# Editing a minibinder against desulfoferrodoxin

The starting design was a 74-residue minibinder modelled against bacterial desulfoferrodoxin.

Target sequence: MKKFYRCDHCGIIVGVVEEGGGTLICCGEPMRALEANTTDAAQEKHVPVVEVNGSLVTVTVGSVAHPMLEEHHIAWIALETDQGMQRKVLAPTGEPKAVFALTEGEKPVAAYEYCNLHGLWKKEL

Starting binder sequence: GRRERARFEEDENGRIRFAELEYVDENGRRKRARFYSSMTKEEMREQLEELAREYPAFARSYRFFLRELGIKPP

Folding the sequences together gives this model.
Amino acid sequence: MKKFYRCDHCGIIVGVVEEGGGTLICCGEPMRALEANTTDAAQEKHVPVVEVNGSLVTVTVGSVAHPMLEEHHIAWIALETDQGMQRKVLAPTGEPKAVFALTEGEKPVAAYEYCNLHGLWKKEL
Amino acid sequence: GRRERARFEEDENGRIRFAELEYVDENGRRKRARFYSSMTKEEMREQLEELAREYPAFARSYRFFLRELGIKPP
């Protein structure tokens, strides 16, 4: 089971909190699993860049500027750790950057971003 | 007022750290594109060219944005 699924009819995206054996249905159809790093688009504009400074993890999208427009933007950034996941929503014309705080002993594992046109992108840590 | 506006921040080396580009689409709606990453002017020109290819309404303001950002046209 993947971490994120989308309904292409209504646009809902869900995150899987706990794995199961079932099929996710929305609008009468199976939801599409979001596969990271598979869309044909500029990797340097989409793969998250991650900086760890003490307990703060800064995720910026990407190493080359991604434009931020209402029609084409980074919608959210998520950080996966060994203890869970955090997600922060971005304004469509805002900075495509998020800062996450870790608790003691918590280790970052992967960063994700979702582009409204180019899908899910991931950086393993 | 003006149909197009550009606002940007430039460092000592001529890199653009932030740009906000406002234009009007074919329906008269105000649109805004923003860039938040440090770029050379050549990198910025490439970004503007890409937007101009993707959005015809942006393309009409492309030369204005080059002038306001101090970027020589190709």
């Amino acid at each position: 089971m993947k971490k994120f699924y989308r309904c292409d009819h209504c646009g809902i995206i869900v995150g899987v909190v706990e794995e199961g054996g079932g099929t996710l249905i929305c609008c009468g159809e199976p939801m599409r699993a979001l596969e990271a790093n598979t869309t044909d688009a500029a990797q340097e504009k989409h793969v998250p860049v991650v900086e760890v400074n003490g307990s703060l993890v800064t995720v910026t999208v990407g190493s080359v500027a991604h434009p931020m427009l209402e029609e084409h933007h980074i919608a959210w950034i998520a950080l996966e750790t060994d203890q869970g996941m955090q997600r922060k929503v971005l304004a469509p014309t805002g900075e495509p950057k998020a800062v996450f705080a870790l608790t003691e002993g918590e280790k970052p594992v992967a960063a994700y971003e979702y582009c409204n046109l180019h899908g899910l992108w991931k950086k393993e840590l | 007022g003006r149909r197009e506006r550009a606002r940007f921040e430039e460092d000592e080396n001529g890199r653009i750290r932030f740009a906000e580009l406002e234009y009007v689409d074919e329906n008269g709606r105000r649109k805004r594109a923003r860039f938040y990453s440090s770029m050379t002017k050549e990198e910025m020109r490439e970004q503007l060219e890409e937007l101009a290819r993707e959005y015809p309404a942006f393309a009409r303001s492309y030369r204005f944005f080059l002038r306001e950002l101090g970027i020589k046209p190709p």

The binder laid its third strand along a target loop, with a backbone hydrogen bond between binder R34 and target M68. Beside it, binder Y36 rested against target M68 and T93 through P96, while binder K31 formed a salt bridge with target E71. From the binder's first helix, Q47 and E50 reached target K45. Binder A33, L51 and Y55 gathered around target L69.

All structures and changes in binding described here were computed, and none was checked by experiment. Each mutant was built from, and compared with, the best design so far, called the current lead. Edited positions always belong to the binder.

## 1. Positions 35 and 55

Changing F to W at position 35 and Y to F at position 55 was predicted to be beneficial. The larger ring at 35 still lay against target P67. Without its hydroxyl, the ring at 55 kept target L69 and E71 and added H72, which binder E54 now also touched and hydrogen-bonded. A closer fit around that histidine may explain the gain, though neither edit was tested alone. This mutant became the current lead.

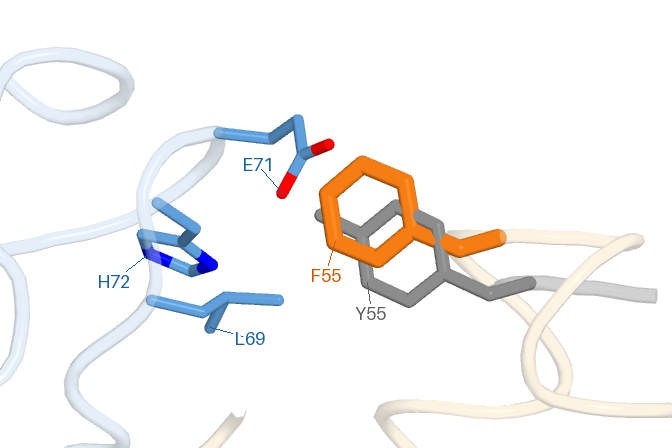
Y to F at position 55 beside target L69, E71 and H72, with the old side chain gray, the new one orange and target residues blue. These views use one predicted model apiece and draw its polar contacts as dashes; the text goes by what most predictions agree on, which may be fewer bonds.

## 2. Position 36

Y to L at position 36 was predicted to be strongly deleterious, and the mutant could not be placed reliably on the target. The tyrosine had covered target M68 and T93 through P96 and hydrogen-bonded to the T93 backbone. Leucine is hydrophobic too, but probably lacked the broad, flat face needed to span this patch.

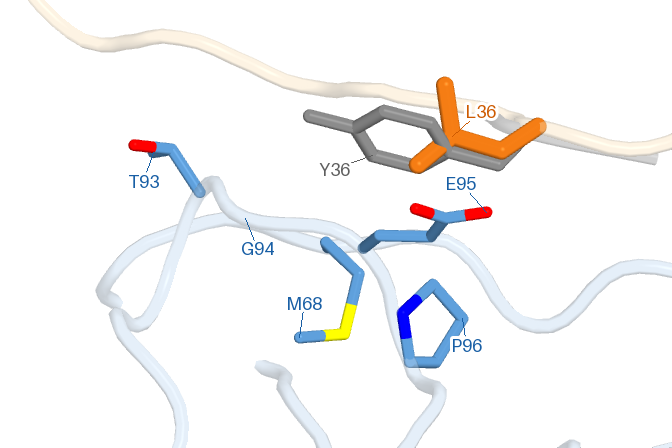
Y to L at position 36, with target M68 and T93 through P96.

## 3. Position 50

Replacing E with Y at position 50 was predicted to be strongly deleterious. The salt bridge to target K45 gave way to a contact with target H72, and binder Q47 lost its hydrogen bond to K45 as well. The new ring contact apparently could not repay the loss of the lysine's polar partners.

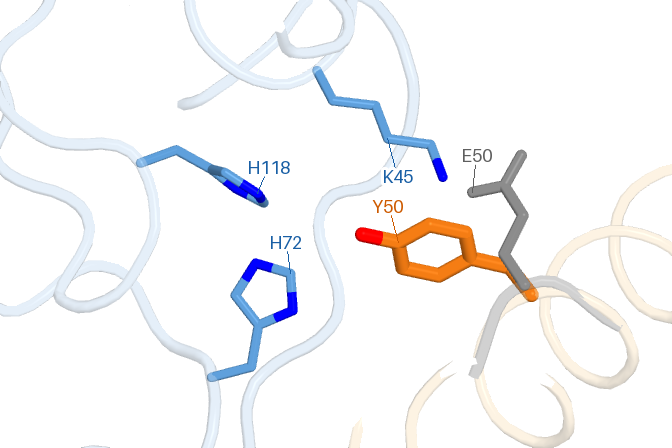
E to Y at position 50, with target K45, H72 and H118.

## 4. Positions 34 and 55

Together, R to K at position 34 and F to E at position 55 were predicted to be strongly deleterious, leaving no trustworthy model of the complex. Lysine kept the charge but lacked the guanidinium group of R34, which had lain against target T93. Glutamate replaced a ring beside hydrophobic target L69 and acidic E71. Either change could have been responsible.

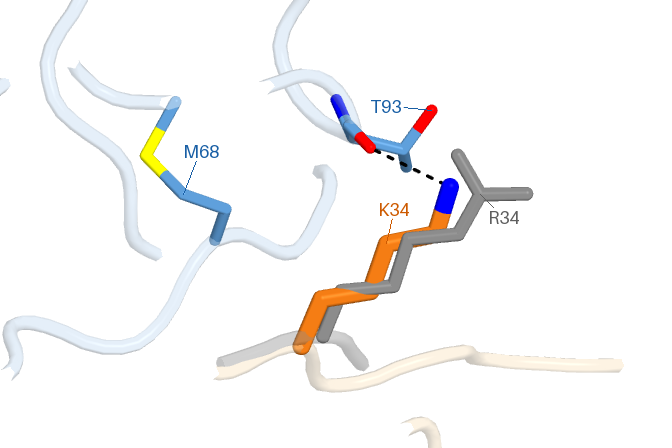
R to K at position 34, with target M68 and T93.

## 5. Position 47

The edit Q to E at position 47 was predicted to be deleterious. Glutamate formed a salt bridge with target K45 but lost the hydrogen bond to the target A65 backbone, plausibly because it lacks glutamine's amide donor. Binder Y23 gained a hydrogen bond to target E71, while binder K31, E54 and F55 each lost some packing. Complementary charge alone did not appear to be enough here.

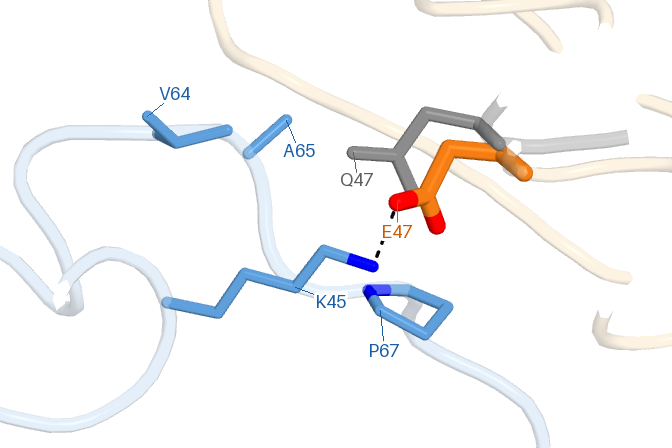
Q to E at position 47, with target K45, V64, A65 and P67.

## 6. Positions 36 and 54

This mutant combined Y to R at position 36 with E to V at position 54 and was predicted to be strongly deleterious. No dependable binding arrangement emerged. A flexible, charged chain replaced the ring at 36, and valine could not reproduce the hydrogen bond from binder E54 to target H72. Their separate costs remained unknown.

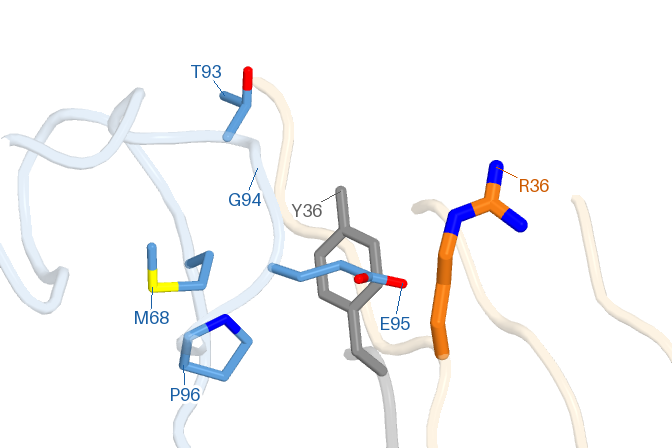
Y to R at position 36, with target M68 and T93 through P96.

## 7. Position 34

On its own, R to D at position 34 was predicted to be deleterious. The backbone bond to target M68 survived, but the short aspartate gave up target T93 and hydrogen-bonded to the G94 backbone instead. Binder R32 moved against T93, yet binder Y36 lost its M68 contact and its hydrogen bond to T93. The arginine thus seemed to support its neighbour as well as making contacts itself.

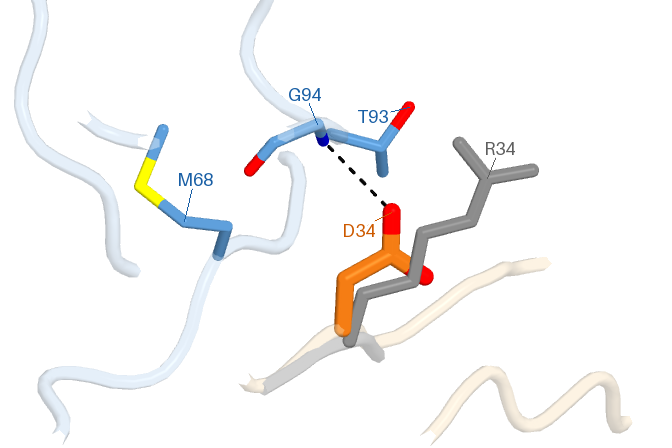
R to D at position 34, with target M68, T93 and G94.

## 8. Positions 31 and 35

K to Y at position 31, paired with W to T at position 35, was predicted to be strongly deleterious. The mutant's position on the target was uncertain. Tyrosine could not supply the salt bridge to target E71, and threonine offered far less surface to target P67. Both losses may have mattered.

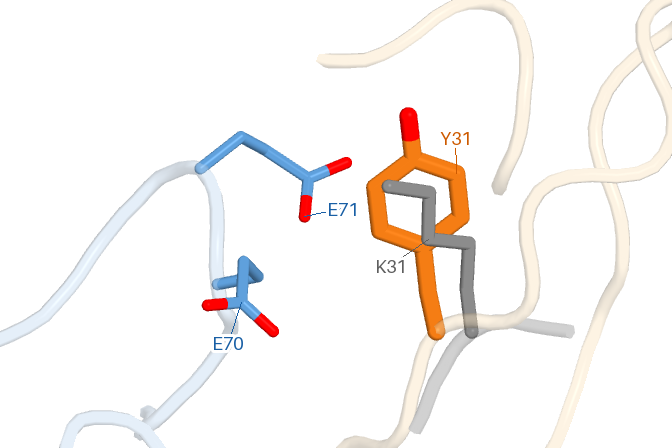
K to Y at position 31, with target E70 and E71.

## 9. Position 39

Swapping M for Q at position 39 was predicted to be neutral. Glutamine touched target A65 as methionine had, although binder E54 lost its packing against target H72. This loop position seemed to tolerate a polar chain of similar length. The current lead kept methionine.

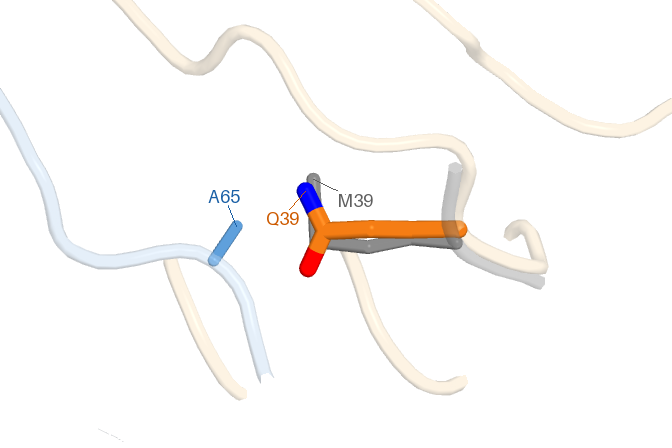
M to Q at position 39, with target A65.

## 10. Positions 31 and 50

The combination of K to I at position 31 and E to M at position 50 was predicted to be deleterious. Isoleucine touched target L69 and E71, and methionine reached target P67, but the salt bridges to target E71 and K45 vanished. Binder Q47 also lost K45, and binder L51 lost L69. The added hydrophobic contacts seemingly made a poor trade.

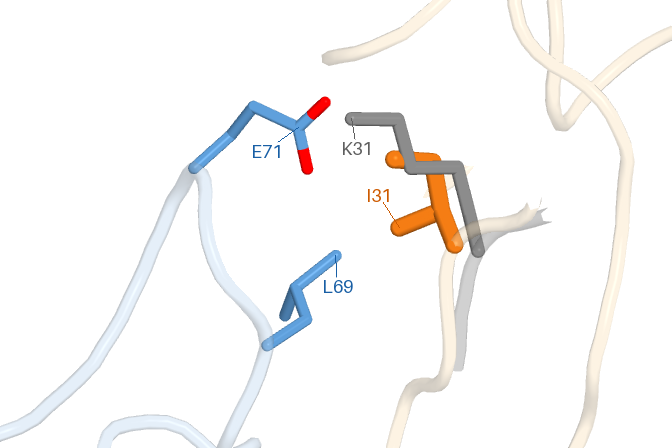
K to I at position 31, with target L69 and E71.

## 11. Positions 36 and 50

Y to E at position 36 and E to W at position 50 were jointly predicted to be strongly deleterious, with no convincing placement of the binder. The first put a charge where a ring had covered the target patch around G94. The second removed the salt-bridge partner of target K45. Both positions had already proved sensitive to single edits.

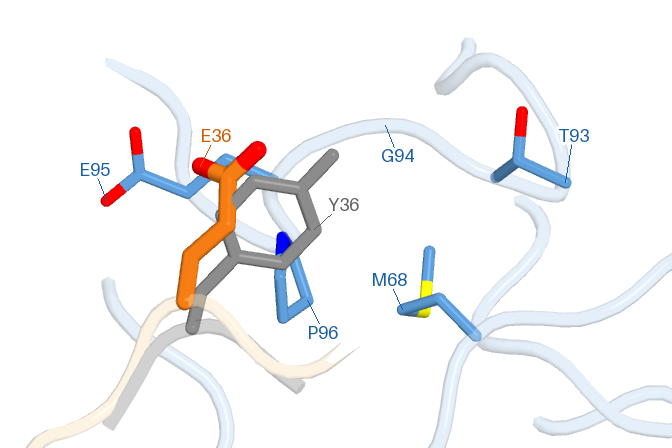
Y to E at position 36, laid onto the earlier design's pose, with target M68 and T93 through P96.

## 12. Positions 32 and 36

A mutant carrying R to E at position 32 and Y to I at position 36 was predicted to be strongly deleterious and yielded no reliable complex. Binder R32 had only grazed target M68 through E70 and T93. Losing the ring at 36 was the likelier cause, given the leucine result, though a new negative charge near target E70 may have contributed.

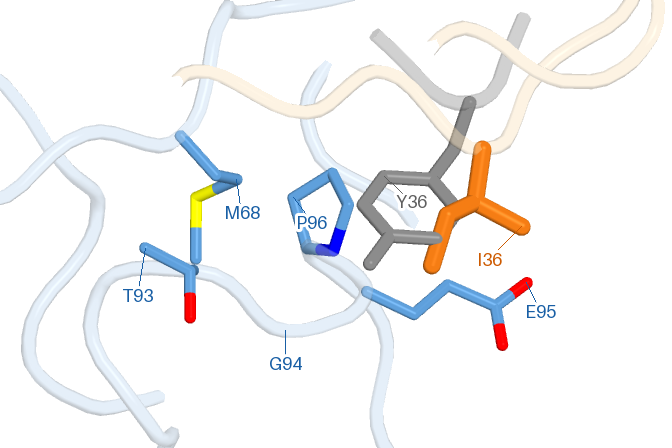
Y to I at position 36, with target M68 and T93 through P96.

## 13. Positions 36 and 48

Changing Y to W at position 36 and L to I at position 48 was predicted to be beneficial. Tryptophan covered the same target residues, M68 and T93 through P96, without the hydrogen bond to T93. Neither residue at 48 touched the target consistently. At target E71, binder Y23 gained a hydrogen bond and binder K31 lost its packing. The broader ring may have helped, but an indirect effect of I48 could not be excluded. Both edits entered the current lead.

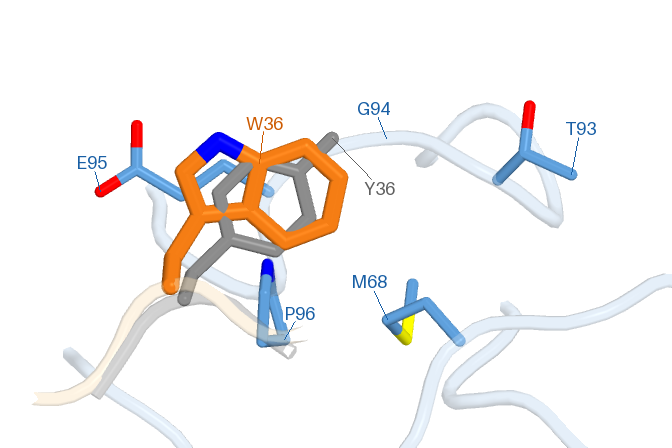
Y to W at position 36, with target M68 and T93 through P96.

## 14. Positions 32 and 34

R to F at position 32 with R to A at position 34 was predicted to be strongly deleterious. Phenylalanine touched target T93, as R32 had in the current lead. Alanine kept the backbone bond to target M68 but lost both the packing and the hydrogen bond at T93. That loss may have outweighed new hydrogen bonds from binder W36 to the target T93 and G94 backbone, although F32 could share the blame.

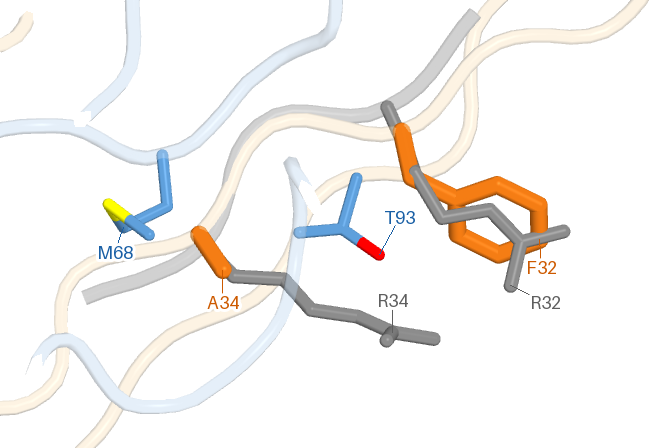
R to A at position 34 and R to F at position 32, with target M68 and T93.

## 15. Position 37

The single edit S to G at position 37 was predicted to be beneficial. Serine had touched target A65, whereas glycine made no lasting contact, so the contacts did not explain the gain. Glycine allows backbone angles that other residues resist and may have eased the loop following W36. This mutant became the current lead.

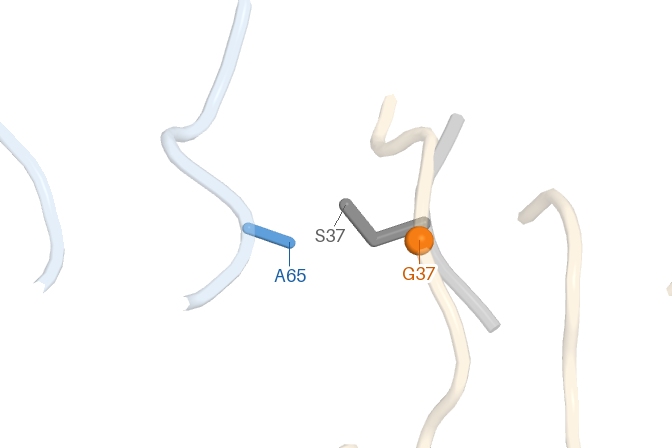
S to G at position 37, with target A65.

## 16. Positions 23 and 34

Y to D at position 23 and R to G at position 34 were together predicted to be strongly deleterious. Aspartate lost the tyrosine's light contact with target L69 and E71. Glycine kept the backbone bond to target M68 but, like alanine, no longer engaged target T93. Backbone pairing alone again seemed insufficient, though the edits were not separated.

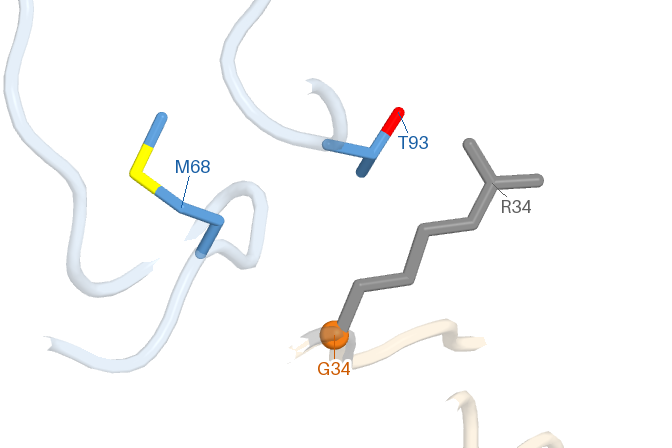
R to G at position 34, with target M68 and T93.

## 17. Positions 47 and 55

Combining Q to E at position 47 with F to Y at position 55 was predicted to be deleterious. Glutamate again paired with target K45 and lost the A65 backbone. Tyrosine kept target E71 but not L69 or H72, and binder E54 lost its hydrogen bond to H72. Since E47 had been unfavourable alone, the hydroxyl's own cost remained uncertain.

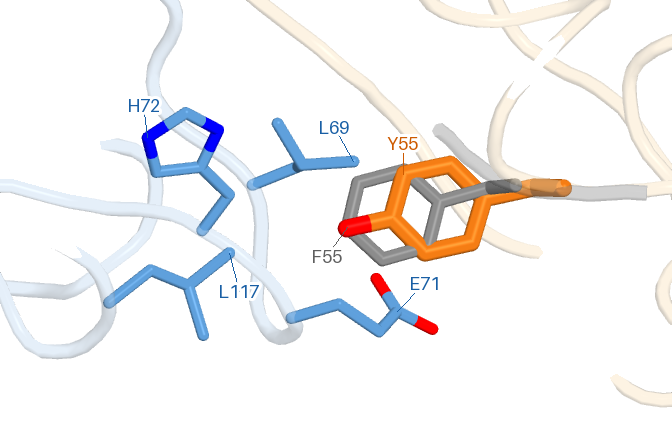
F to Y at position 55, with target L69, E71, H72 and L117.

## The final design and what the target favors

The best design was mutant 15, which carried W35, W36, G37, I48 and F55. It was predicted to bind far better than the start, with a confidently modelled interface.

Final binder sequence: GRRERARFEEDENGRIRFAELEYVDENGRRKRARWWGSMTKEEMREQIEELAREFPAFARSYRFFLRELGIKPP

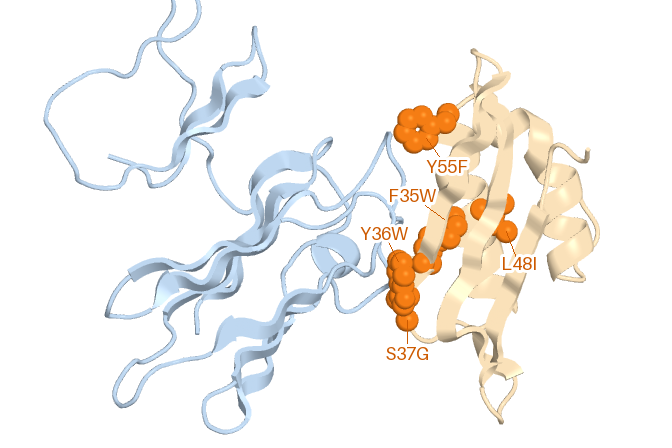
The whole final complex, with the target pale blue, the binder pale orange and side chains that differ from the start as orange spheres.

The predictions favored a large aromatic side chain at binder position 36, covering target M68 and T93 through P96. Beside it, they favored arginine at 34, which added contact with target T93 to the backbone pairing with M68. At target K45, they preferred glutamate at binder 50 and glutamine at 47, the latter also bonding to the target A65 backbone.

Binder W35 over target A65 and P67, and binder F55 against target L69, E71 and H72, were favored as a pair. Binder A33 and L51 added nonpolar cover for target L69, and binder E54 hydrogen-bonded to target H72. In the binder's loop, glycine was preferred at 37, and 39 tolerated glutamine.

The predictions argued against aliphatic or charged residues at binder 36, shorter side chains at 34, an acid at 47, and trading salt bridges for hydrophobic bulk. Binder D25 remained close to the like-charged target E71, a possible repulsion that no mutant tested.